# Designing an antibody Fv against a DUF5776 domain

The target is a DUF5776 domain-containing protein from *Staphylococcus equorum*.

Target sequence: MTADKAFVTEINLNKIEGYVSHIPKSVEVIKKCKLYETISFNNDPIKTLKPGMTLDIVDLAFTDKLTPRLKTSDGYYLTANEKFVDIIN

Starting Fv (heavy chain H: and light chain L:, each numbered sequentially): VH: EVQLVESGGGLVQPGGSLRLSCAASGFTLSDYLTHWVRQAPGKGLEWVAYILPYEGHTSYADSVKGRFTISADTSKNTAYLQMNSLRAEDTAVYYCARSDIEGSPEFDYWGQGTLVTVSS VL: DIQMTQSPSSLSASVGDRVTITCRASQSIDGFLAWYQQKPGKAPKLLIYSEDDLESGVPSRFSGSRSGTDFTLTISSLQPEDFATYYCQQNLKRPYTFGQGTKVEIK

Co-folded model of the target and the binder:
């Protein structure tokens, strides 16, 4: 675990209102969003995620600016913002 | 209330420069992409540029690349379009608009526009 | 660049008519398609996002649909306030391109 990941776990998760705060097993999309190959969303997305789609999650990763992102089991990234996703356990 | 207000339009001679402003209220500019879109008189819409202020990423349409520079001052919640080497074909109403970084990329709020006229 | 070909360029219709506007993308854009309404002298207003999702406050007579690279805006029962120019936009890849517009006029 890097120092950046430990820092985010202790401090920033308590201040990241509206985002998934623990690694879920899977999520359901509740509002259209995008799937990306990289954690940065400043490149072109690979596909649209529609409400009702489910994705298996393996990590809650963080951008250089400490924005949480969900990493899928296939190695892709989507938003961790609860406006777009619900946790499935 | 989400608002975007453009200013700085006017009449300018070919080869001249203008700086447009897009003042945002009701939201934090750095959380969104800010776009400039222009519309020549009687014509359709043309995307010009965007900025993601938080990361400083910019992108430009080929028609303006090298002549226009988009920037932002997050302390003033304002984006800017510096337009240099203006040509007659740059004559248009210039709108600013925003899109959500994390959601789908539609332009959900637009300003009312500011007219730029490039004429001798 | 992805070109958006919009048809018709204009149409006339009566209040209560069903109106259909078509937009074709020059290549696949998945669901990255929005529809805007623009009235004279005003900024564009978002109607439909992500091909078929209705923006908040937009009447349910507006709907969007897709078949491959063909996208359709439908107004099920035209109202007097729907007199405007309508634009589609792809927002998958830069430059984000618009169709050339469809002017809807009341007969």
């Amino acid at each position: 675990m890097t120092a950046d990941k430990a820092f985010v776990t202790e401090i920033n998760l308590n201040k990241i209102e509206g985002y998934v705060s623990h690694i879920p097993k899977s999520v359901e999309v509740i509002k259209k969003c995008k799937l990306y190959e990289t954690i940065s969303f400043n490149n072109d997305p690979i596909k649209t995620l529609k409400p009702g789609m489910t994705l298996d999650i393996v990590d809650l990763a963080f951008t250089d600016k400490l924005t949480p992102r969900l990493k899928t089991s296939d190695g892709y990234y989507l938003t961790a913002n609860e406006k777009f996703v619900d946790i499935i356990n | 209330e989400v608002q975007l207000v453009e200013s700085g339009g006017g009449l300018v001679q070919p080869g001249g420069s203008l700086r447009l402003s897009c003042a945002a209220s009701g939201f934090t500019l750095s959380d969104y992409l800010t776009h400039w879109v222009r519309q020549a008189p009687g014509k359709g819409l043309e995307w010009v540029a965007y900025i993601l202020p938080y990361e400083g990423h910019t992108s430009y349409a080929d028609s303006v690349k090298g002549r226009f520079t988009i920037s932002a001052d997050t302390s003033k919640n304002t984006a800017y379009l510096q337009m240099n080497s203006l040509r007659a074909e740059d004559t248009a109403v210039y709108y600013c608009a925003r899109s959500d970084i994390e959601g789908s990329p539609e332009f959900d709020y637009w300003g009312q526009g500011t007219l730029v006229t490039v004429s001798s | 660049d992805i070109q958006m070909t919009q048809s018709p360029s204009s149409l006339s219709a009566s209040v209560g008519d069903r109106v259909t506007i078509t937009c074709r993308a020059s290549q696949s854009i998945d669901g990255f398609l929005a529809w805007y309404q623009q009235k004279p002298g005003k900024a564009p207003k978002l109607l439909i996002y992500s091909e078929d999702d209705l923006e908040s406050g937009v009447p349910s007579r507006f709907s969007g649909s897709r078949s491959g690279t063909d996208f359709t805006l439908t107004i099920s029962s035209l109202q007097p306030e729907d007199f405007a120019t309508y634009y589609c936009q792809q927002n998958l890849k830069r430059p984000y391109t618009f169709g050339q517009g469809t002017k809807v006029e009341i007969k």

All structures here, and all judgments of whether a mutation raises, lowers or preserves binding, are computed rather than measured.

## CDR-L1 and CDR-H3

What is the verdict on L:F32Y? Strongly detrimental, the prediction says. L:Phe32 in CDR-L1 rests against the target's Lys34, Pro45, Lys47 and Thr48, whereas the tyrosine variant cannot be placed reliably. The added hydroxyl may be hard to accommodate among these largely nonpolar contacts. The starting design remains the running best, on which each variant is built.

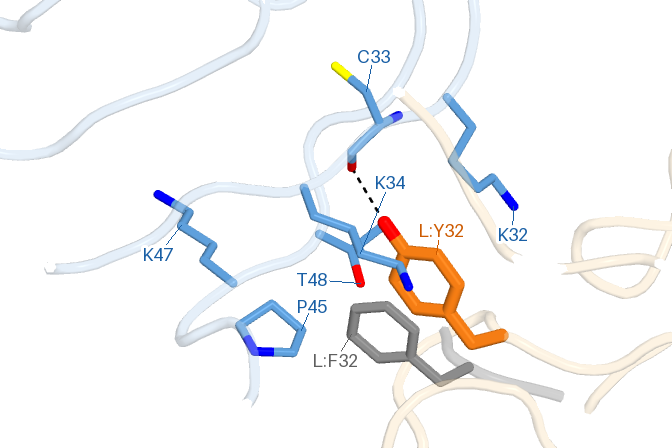
L:F32Y beside target Lys34, Pro45, Lys47 and Thr48, with the old side chain gray, the new one orange and target residues blue. The close-ups each come from a single predicted structure, whose polar contacts are dashed; the text follows the consensus of the predictions, so the two can differ.

Does L:F32Q give the target a stronger partner than the running best? No, a weaker one is predicted, and the mutation is dropped. No dependable binding geometry emerges. A flexible, polar glutamine probably cannot replace a flat ring lying against target proline and lysine carbons.

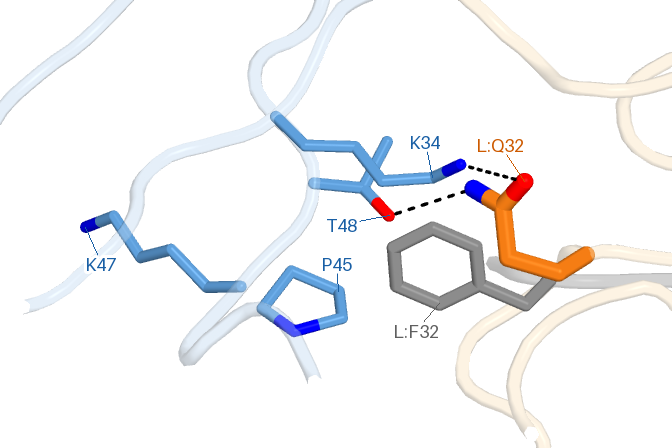
L:F32Q with target Lys34, Pro45, Lys47 and Thr48.

Could H:E102F boost affinity? No, it is predicted to reduce binding sharply and is discarded. H:Glu102 in CDR-H3 hydrogen-bonds to target Tyr19 and Thr79 and forms a salt bridge with Arg69. Phenylalanine can do neither, which may be why its complex is left uncertain.

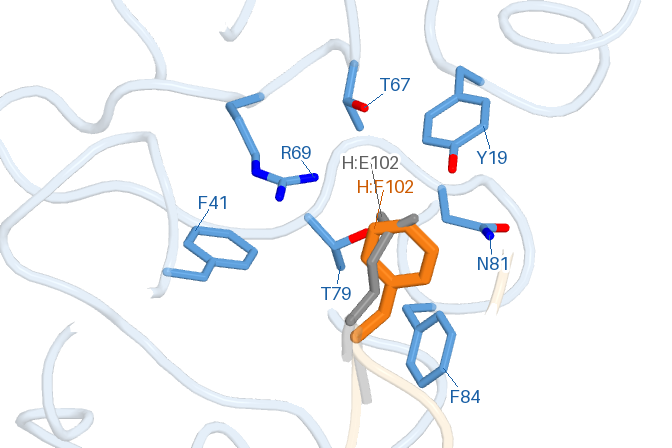
H:E102F among target Tyr19, Arg69, Thr79 and Phe84.

If H:S104M were made, would binding suffer? No, predicted binding improves, and this variant becomes the running best. H:Ser104 in CDR-H3 only grazes target Lys32 and Lys34, while methionine settles against Lys32, Cys33 and Thr48. Its long, pliable, nonpolar side chain appears to fill space that serine leaves empty.

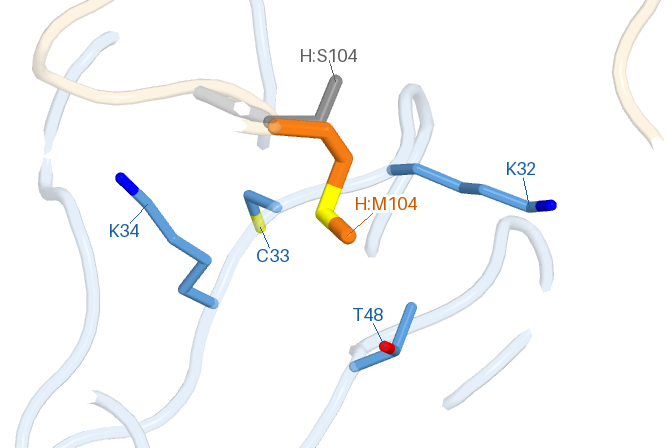
H:S104M with target Lys32, Cys33, Lys34 and Thr48.

How do L:D30Y and L:F32L fare together? They are predicted to be very detrimental, and neither is kept. L:Asp30 hydrogen-bonds to both the backbone and side chain of target Thr48, next to the patch covered by L:Phe32. With both replaced, the model finds no convincing arrangement, and the blame cannot be divided.

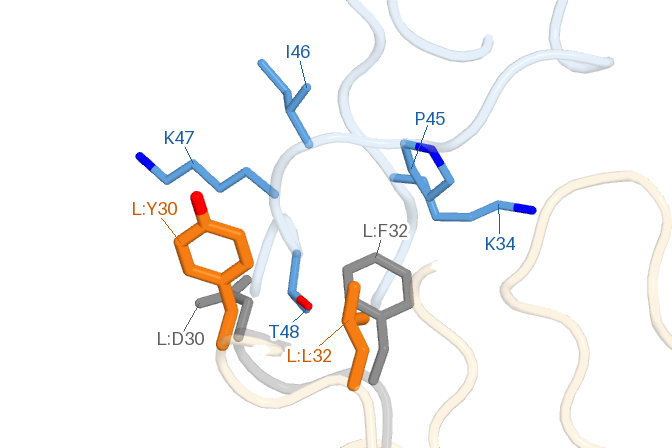
L:D30Y and L:F32L laid onto the earlier design's pose, near target Lys34, Pro45, Lys47 and Thr48.

Would H:E102D make a stronger partner? Yes, a much stronger one by prediction, and it joins H:S104M in the running best. Aspartate keeps glutamate's bonds to target Tyr19, Thr79 and Arg69, adds a hydrogen bond to Asn81, and nestles against Asn81 and Phe84. Elsewhere, H:Asp31 pairs with target Lys15, H:Tyr50 bonds to Asn42, and H:Glu55 bonds to Thr63. The same charge on a shorter side chain seems to seat the whole heavy chain better.

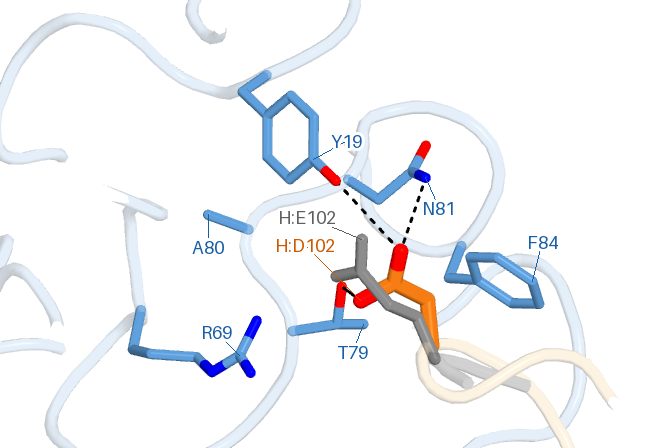
H:E102D among target Tyr19, Arg69, Thr79, Asn81 and Phe84.

## The light-chain loops

Might L:G31T with L:F32W raise affinity? No, predicted binding stays about level, so the running best stands. L:Gly31 hardly reaches target Thr48, whereas threonine hydrogen-bonds to Lys32. Tryptophan keeps the phenylalanine's contacts with target Lys34 and Thr48, bonds to Thr48, and trades Pro45 and Lys47 for Lys32 and Cys33.

The binder also shifts. H:Tyr54 gains target Ser40 and Thr63 but loses Lys15 and its bond to the Lys65 backbone, and H:Tyr50 loses its bond to Asn42. Gains and losses apparently cancel.

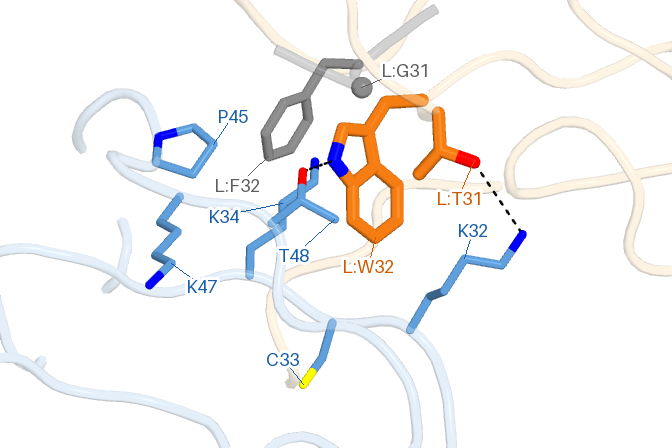
L:G31T and L:F32W with target Lys32, Cys33, Lys34, Pro45, Lys47 and Thr48.

Would binding suffer under L:D30E and L:D53K? Yes, severely in the prediction, and both are set aside. L:Asp30 bonds to target Thr48, and L:Asp53 in CDR-L2 forms a salt bridge with Lys32. The variant has no trustworthy docked position. Putting a lysine opposite a lysine is a plausible cause, but the longer acid at L:30 may also contribute.

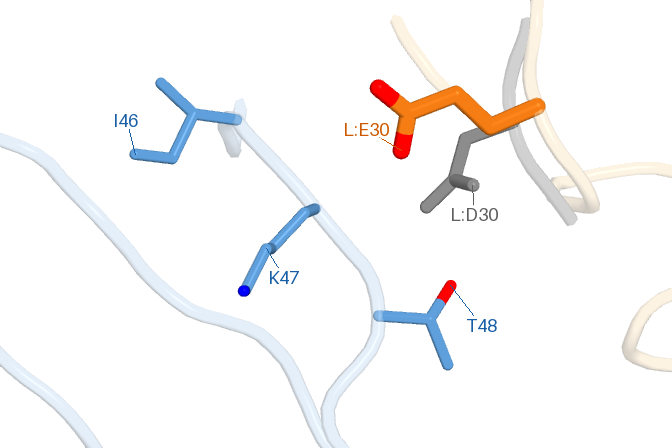
L:D30E laid onto the earlier design's pose, beside target Ile46, Lys47 and Thr48.

## The heavy-chain loops

And the verdict on H:D102I? Detrimental to predicted binding, so aspartate stays. Isoleucine lies against target Phe41, Thr79 and Phe84 and makes a backbone hydrogen bond with Lys34, but gives up the Arg69 salt bridge and the bonds to Tyr19, Thr79 and Asn81. Other contacts rearrange, with H:Tyr54 gaining a bond to target Thr67 and H:Asp31 losing Lys15. Nonpolar packing seems a poor substitute for the acid's network.

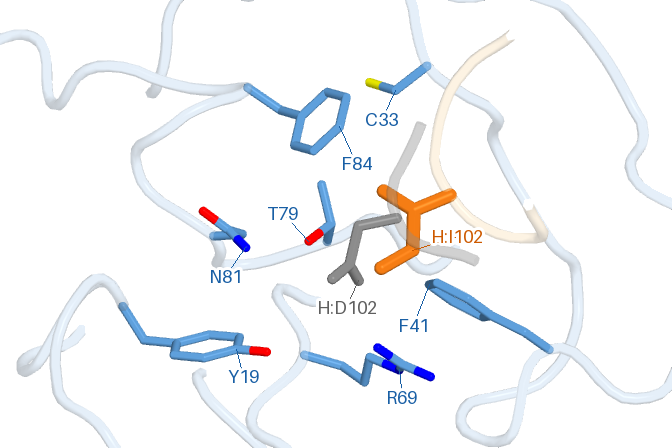
H:D102I among target Tyr19, Phe41, Arg69, Thr79, Asn81 and Phe84.

Do H:D102A and L:F32V yield a stronger partner? No, the prediction is for a far weaker one, and neither goes forward. The pair removes both the carboxylate facing target Arg69 and the ring against Lys34 and Pro45, and the complex can no longer be modelled with confidence. Either loss could matter.

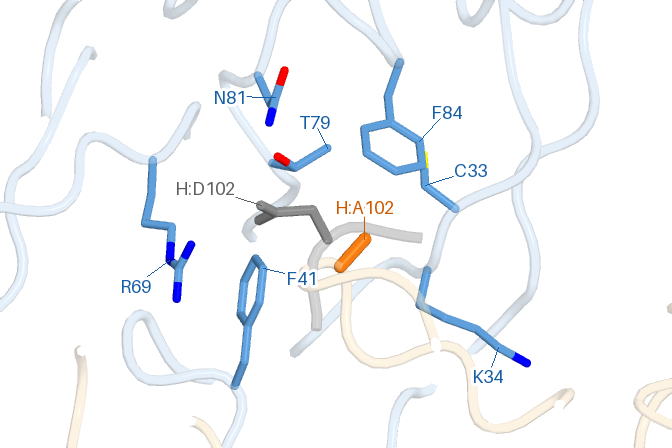
H:D102A with target Phe41, Arg69, Thr79, Asn81 and Phe84.

Could H:Y54K with H:M104L strengthen binding? No, modelled binding falls, and the running best is unchanged. H:Tyr54 in CDR-H2 leans on target Lys15 and Lys65 and bonds to the Lys65 backbone. Lysine merely brushes Tyr19, Lys65 and Thr67, perhaps disfavored by the nearby positive charges. Leucine at H:104 keeps target Lys32 and Cys33 but misses Thr48, and the bridge from H:Asp31 to Lys15 disappears. Neither mutation is tested alone.

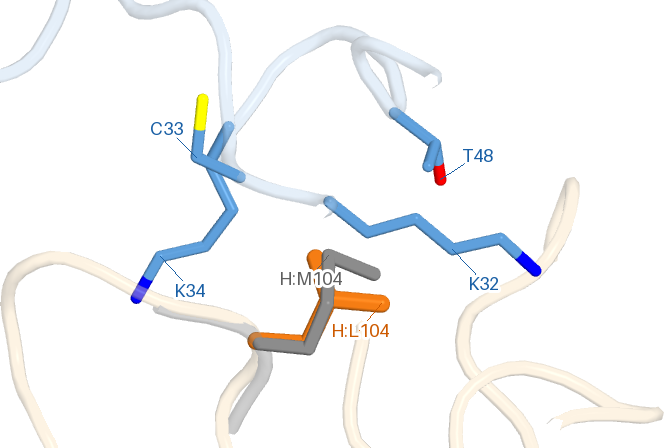
H:M104L with target Lys32, Cys33, Lys34 and Thr48.

If H:I101F were made, would binding be harmed? Yes, it is predicted to weaken, so isoleucine is retained. Both residues contact target Phe41 and hydrogen-bond through their backbone to Lys34. The losses lie elsewhere, as H:Tyr50 and L:Arg94 give up their bonds to target Asn42. The larger ring may nudge neighboring loops out of place.

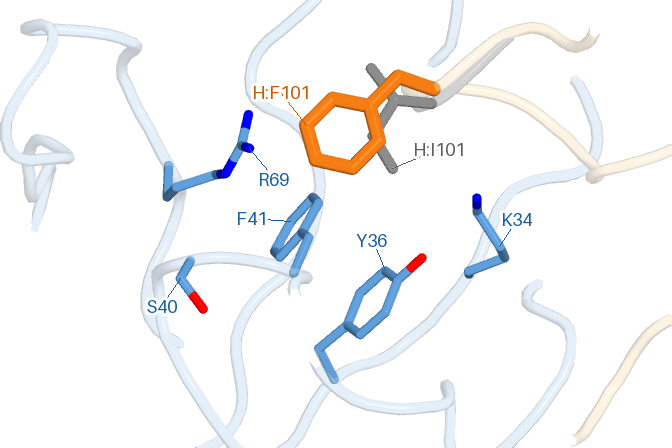
H:I101F near target Lys34, Tyr36, Ser40 and Phe41.

What is the verdict on H:Y50F plus H:D100E? The pair is computed to be detrimental and is not adopted. Without its hydroxyl, H:50 in CDR-H2 cannot hydrogen-bond to target Asn42, while either acid at H:100 only skims Lys34 and Phe84. The salt bridges from H:Asp102 to target Arg69 and from H:Asp31 to Lys15 also vanish, as does H:His57's packing on Ser40. These indirect losses may matter more than the local one.

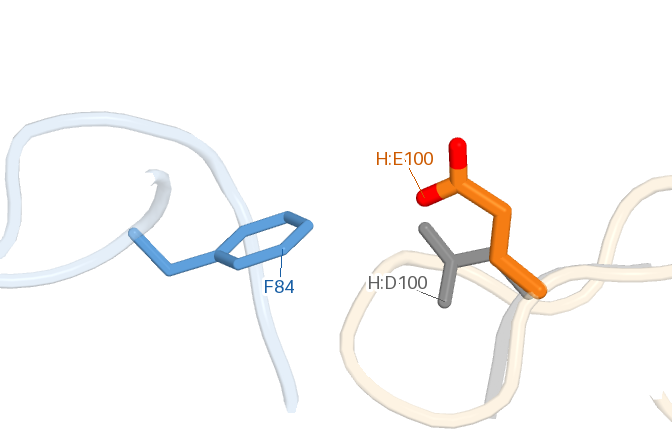
H:D100E beside target Phe84.

Do H:Y50H and H:T58Y offer the target a stronger partner? Yes, according to the prediction, and both enter the running best. H:Tyr50's bond to target Asn42 goes, as does H:Thr58's faint contact with it, and neither new CDR-H2 residue touches the target steadily. L:Phe32 also loses target Thr48, and L:Arg94 loses a backbone bond to Asp44. The contacts do not explain the gain, and neither mutation can be credited alone.

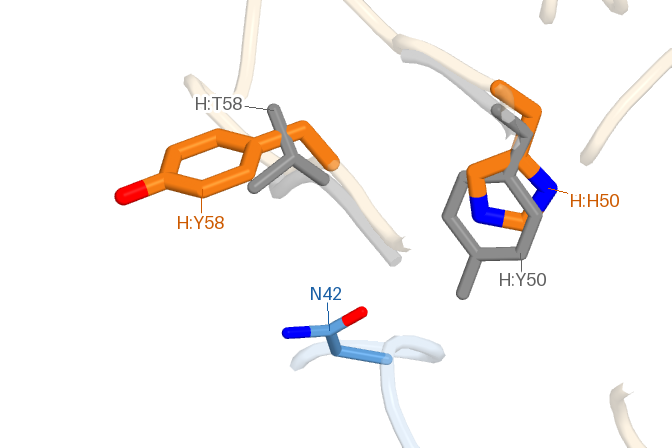
H:Y50H and H:T58Y near target Asn42.

## CDR-L1 and the strand around target Thr48

Could L:D30E with L:F32N boost affinity? No, predicted binding drops, and both are rejected. Glutamate loses aspartate's bonds to target Thr48 and finds no steady partner. Asparagine hydrogen-bonds to target Lys34 but forfeits the ring's packing on Lys34, Pro45 and Lys47. H:Ile101 and H:Gly103 also lose their backbone bonds to Lys34, suggesting that CDR-L1 helps hold CDR-H3 in place.

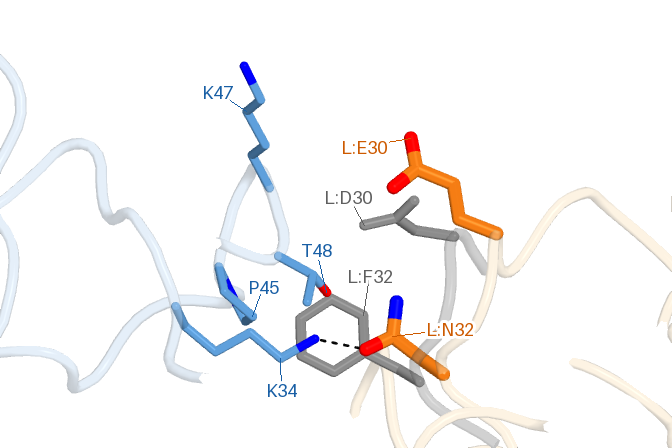
L:D30E and L:F32N with target Lys34, Pro45, Lys47 and Thr48.

Would binding suffer from L:G31R? No, it is expected to hold roughly steady, and glycine stays. Glycine has only fleeting contact with target Thr48, while arginine brings a positive charge close to Lys50. Meanwhile, L:Asp30 gains packing against target Lys47, which may offset any repulsion.

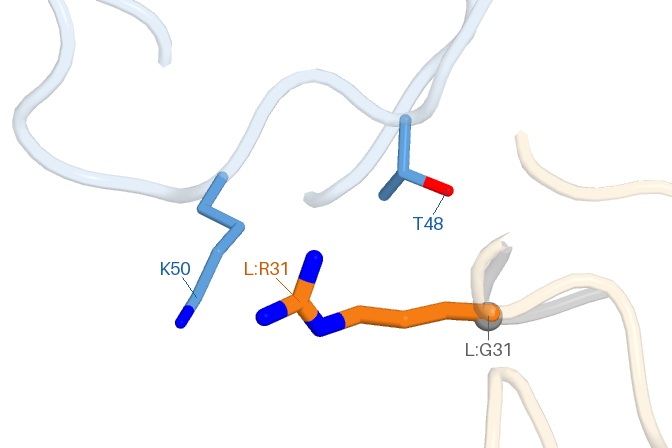
L:G31R near target Thr48 and Lys50.

## The whole interface

The best design overall carries H:S104M, H:E102D, H:Y50H and H:T58Y. Its interface is modelled confidently, and it is predicted to bind far better than the starting Fv.

Final sequence: VH: EVQLVESGGGLVQPGGSLRLSCAASGFTLSDYLTHWVRQAPGKGLEWVAHILPYEGHYSYADSVKGRFTISADTSKNTAYLQMNSLRAEDTAVYYCARSDIDGMPEFDYWGQGTLVTVSS VL: DIQMTQSPSSLSASVGDRVTITCRASQSIDGFLAWYQQKPGKAPKLLIYSEDDLESGVPSRFSGSRSGTDFTLTISSLQPEDFATYYCQQNLKRPYTFGQGTKVEIK

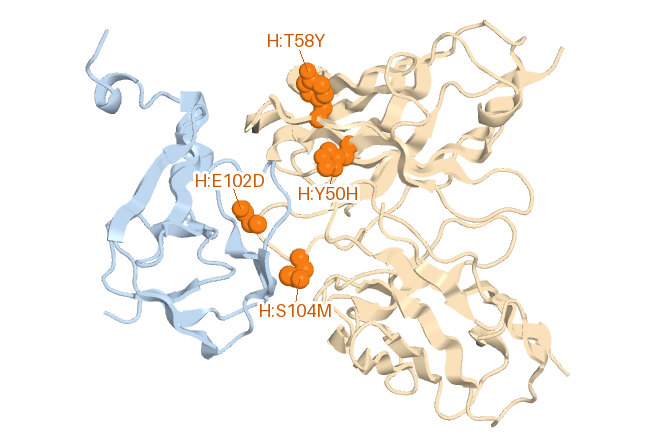
The final complex, with the target pale blue, the binder pale orange and the side chains that differ from the start as orange spheres.

The predictions favor a short acid at H:102, where aspartate engages target Arg69, Tyr19, Thr79 and Asn81. At H:104 they favor methionine against target Lys32, Cys33 and Thr48. Isoleucine suits H:101, beside target Phe41, and the backbones of H:101 and H:103 bond to Lys34. Histidine at H:50 with tyrosine at H:58 is also favored, for reasons that remain unclear.

Aromatic rings suit the target's lysine-rich patches: L:Phe32 lies against Lys34, Pro45 and Lys47, and H:Tyr54 against Lys15 and Lys65. Tryptophan at L:32 is tolerated alongside L:Thr31. Aspartates complete the modelled interface, with L:30 at target Thr48, L:52 and L:53 at Lys32, H:31 at Lys15, and H:100 at Lys83.

The predictions argue against nonpolar residues at H:102, phenylalanine at H:101, and tyrosine or glutamine at L:32. Replacing L:Asp30, putting lysine at L:53 or H:54, and using leucine, valine or asparagine at L:32 also look unfavorable, though these were tried only alongside other mutations.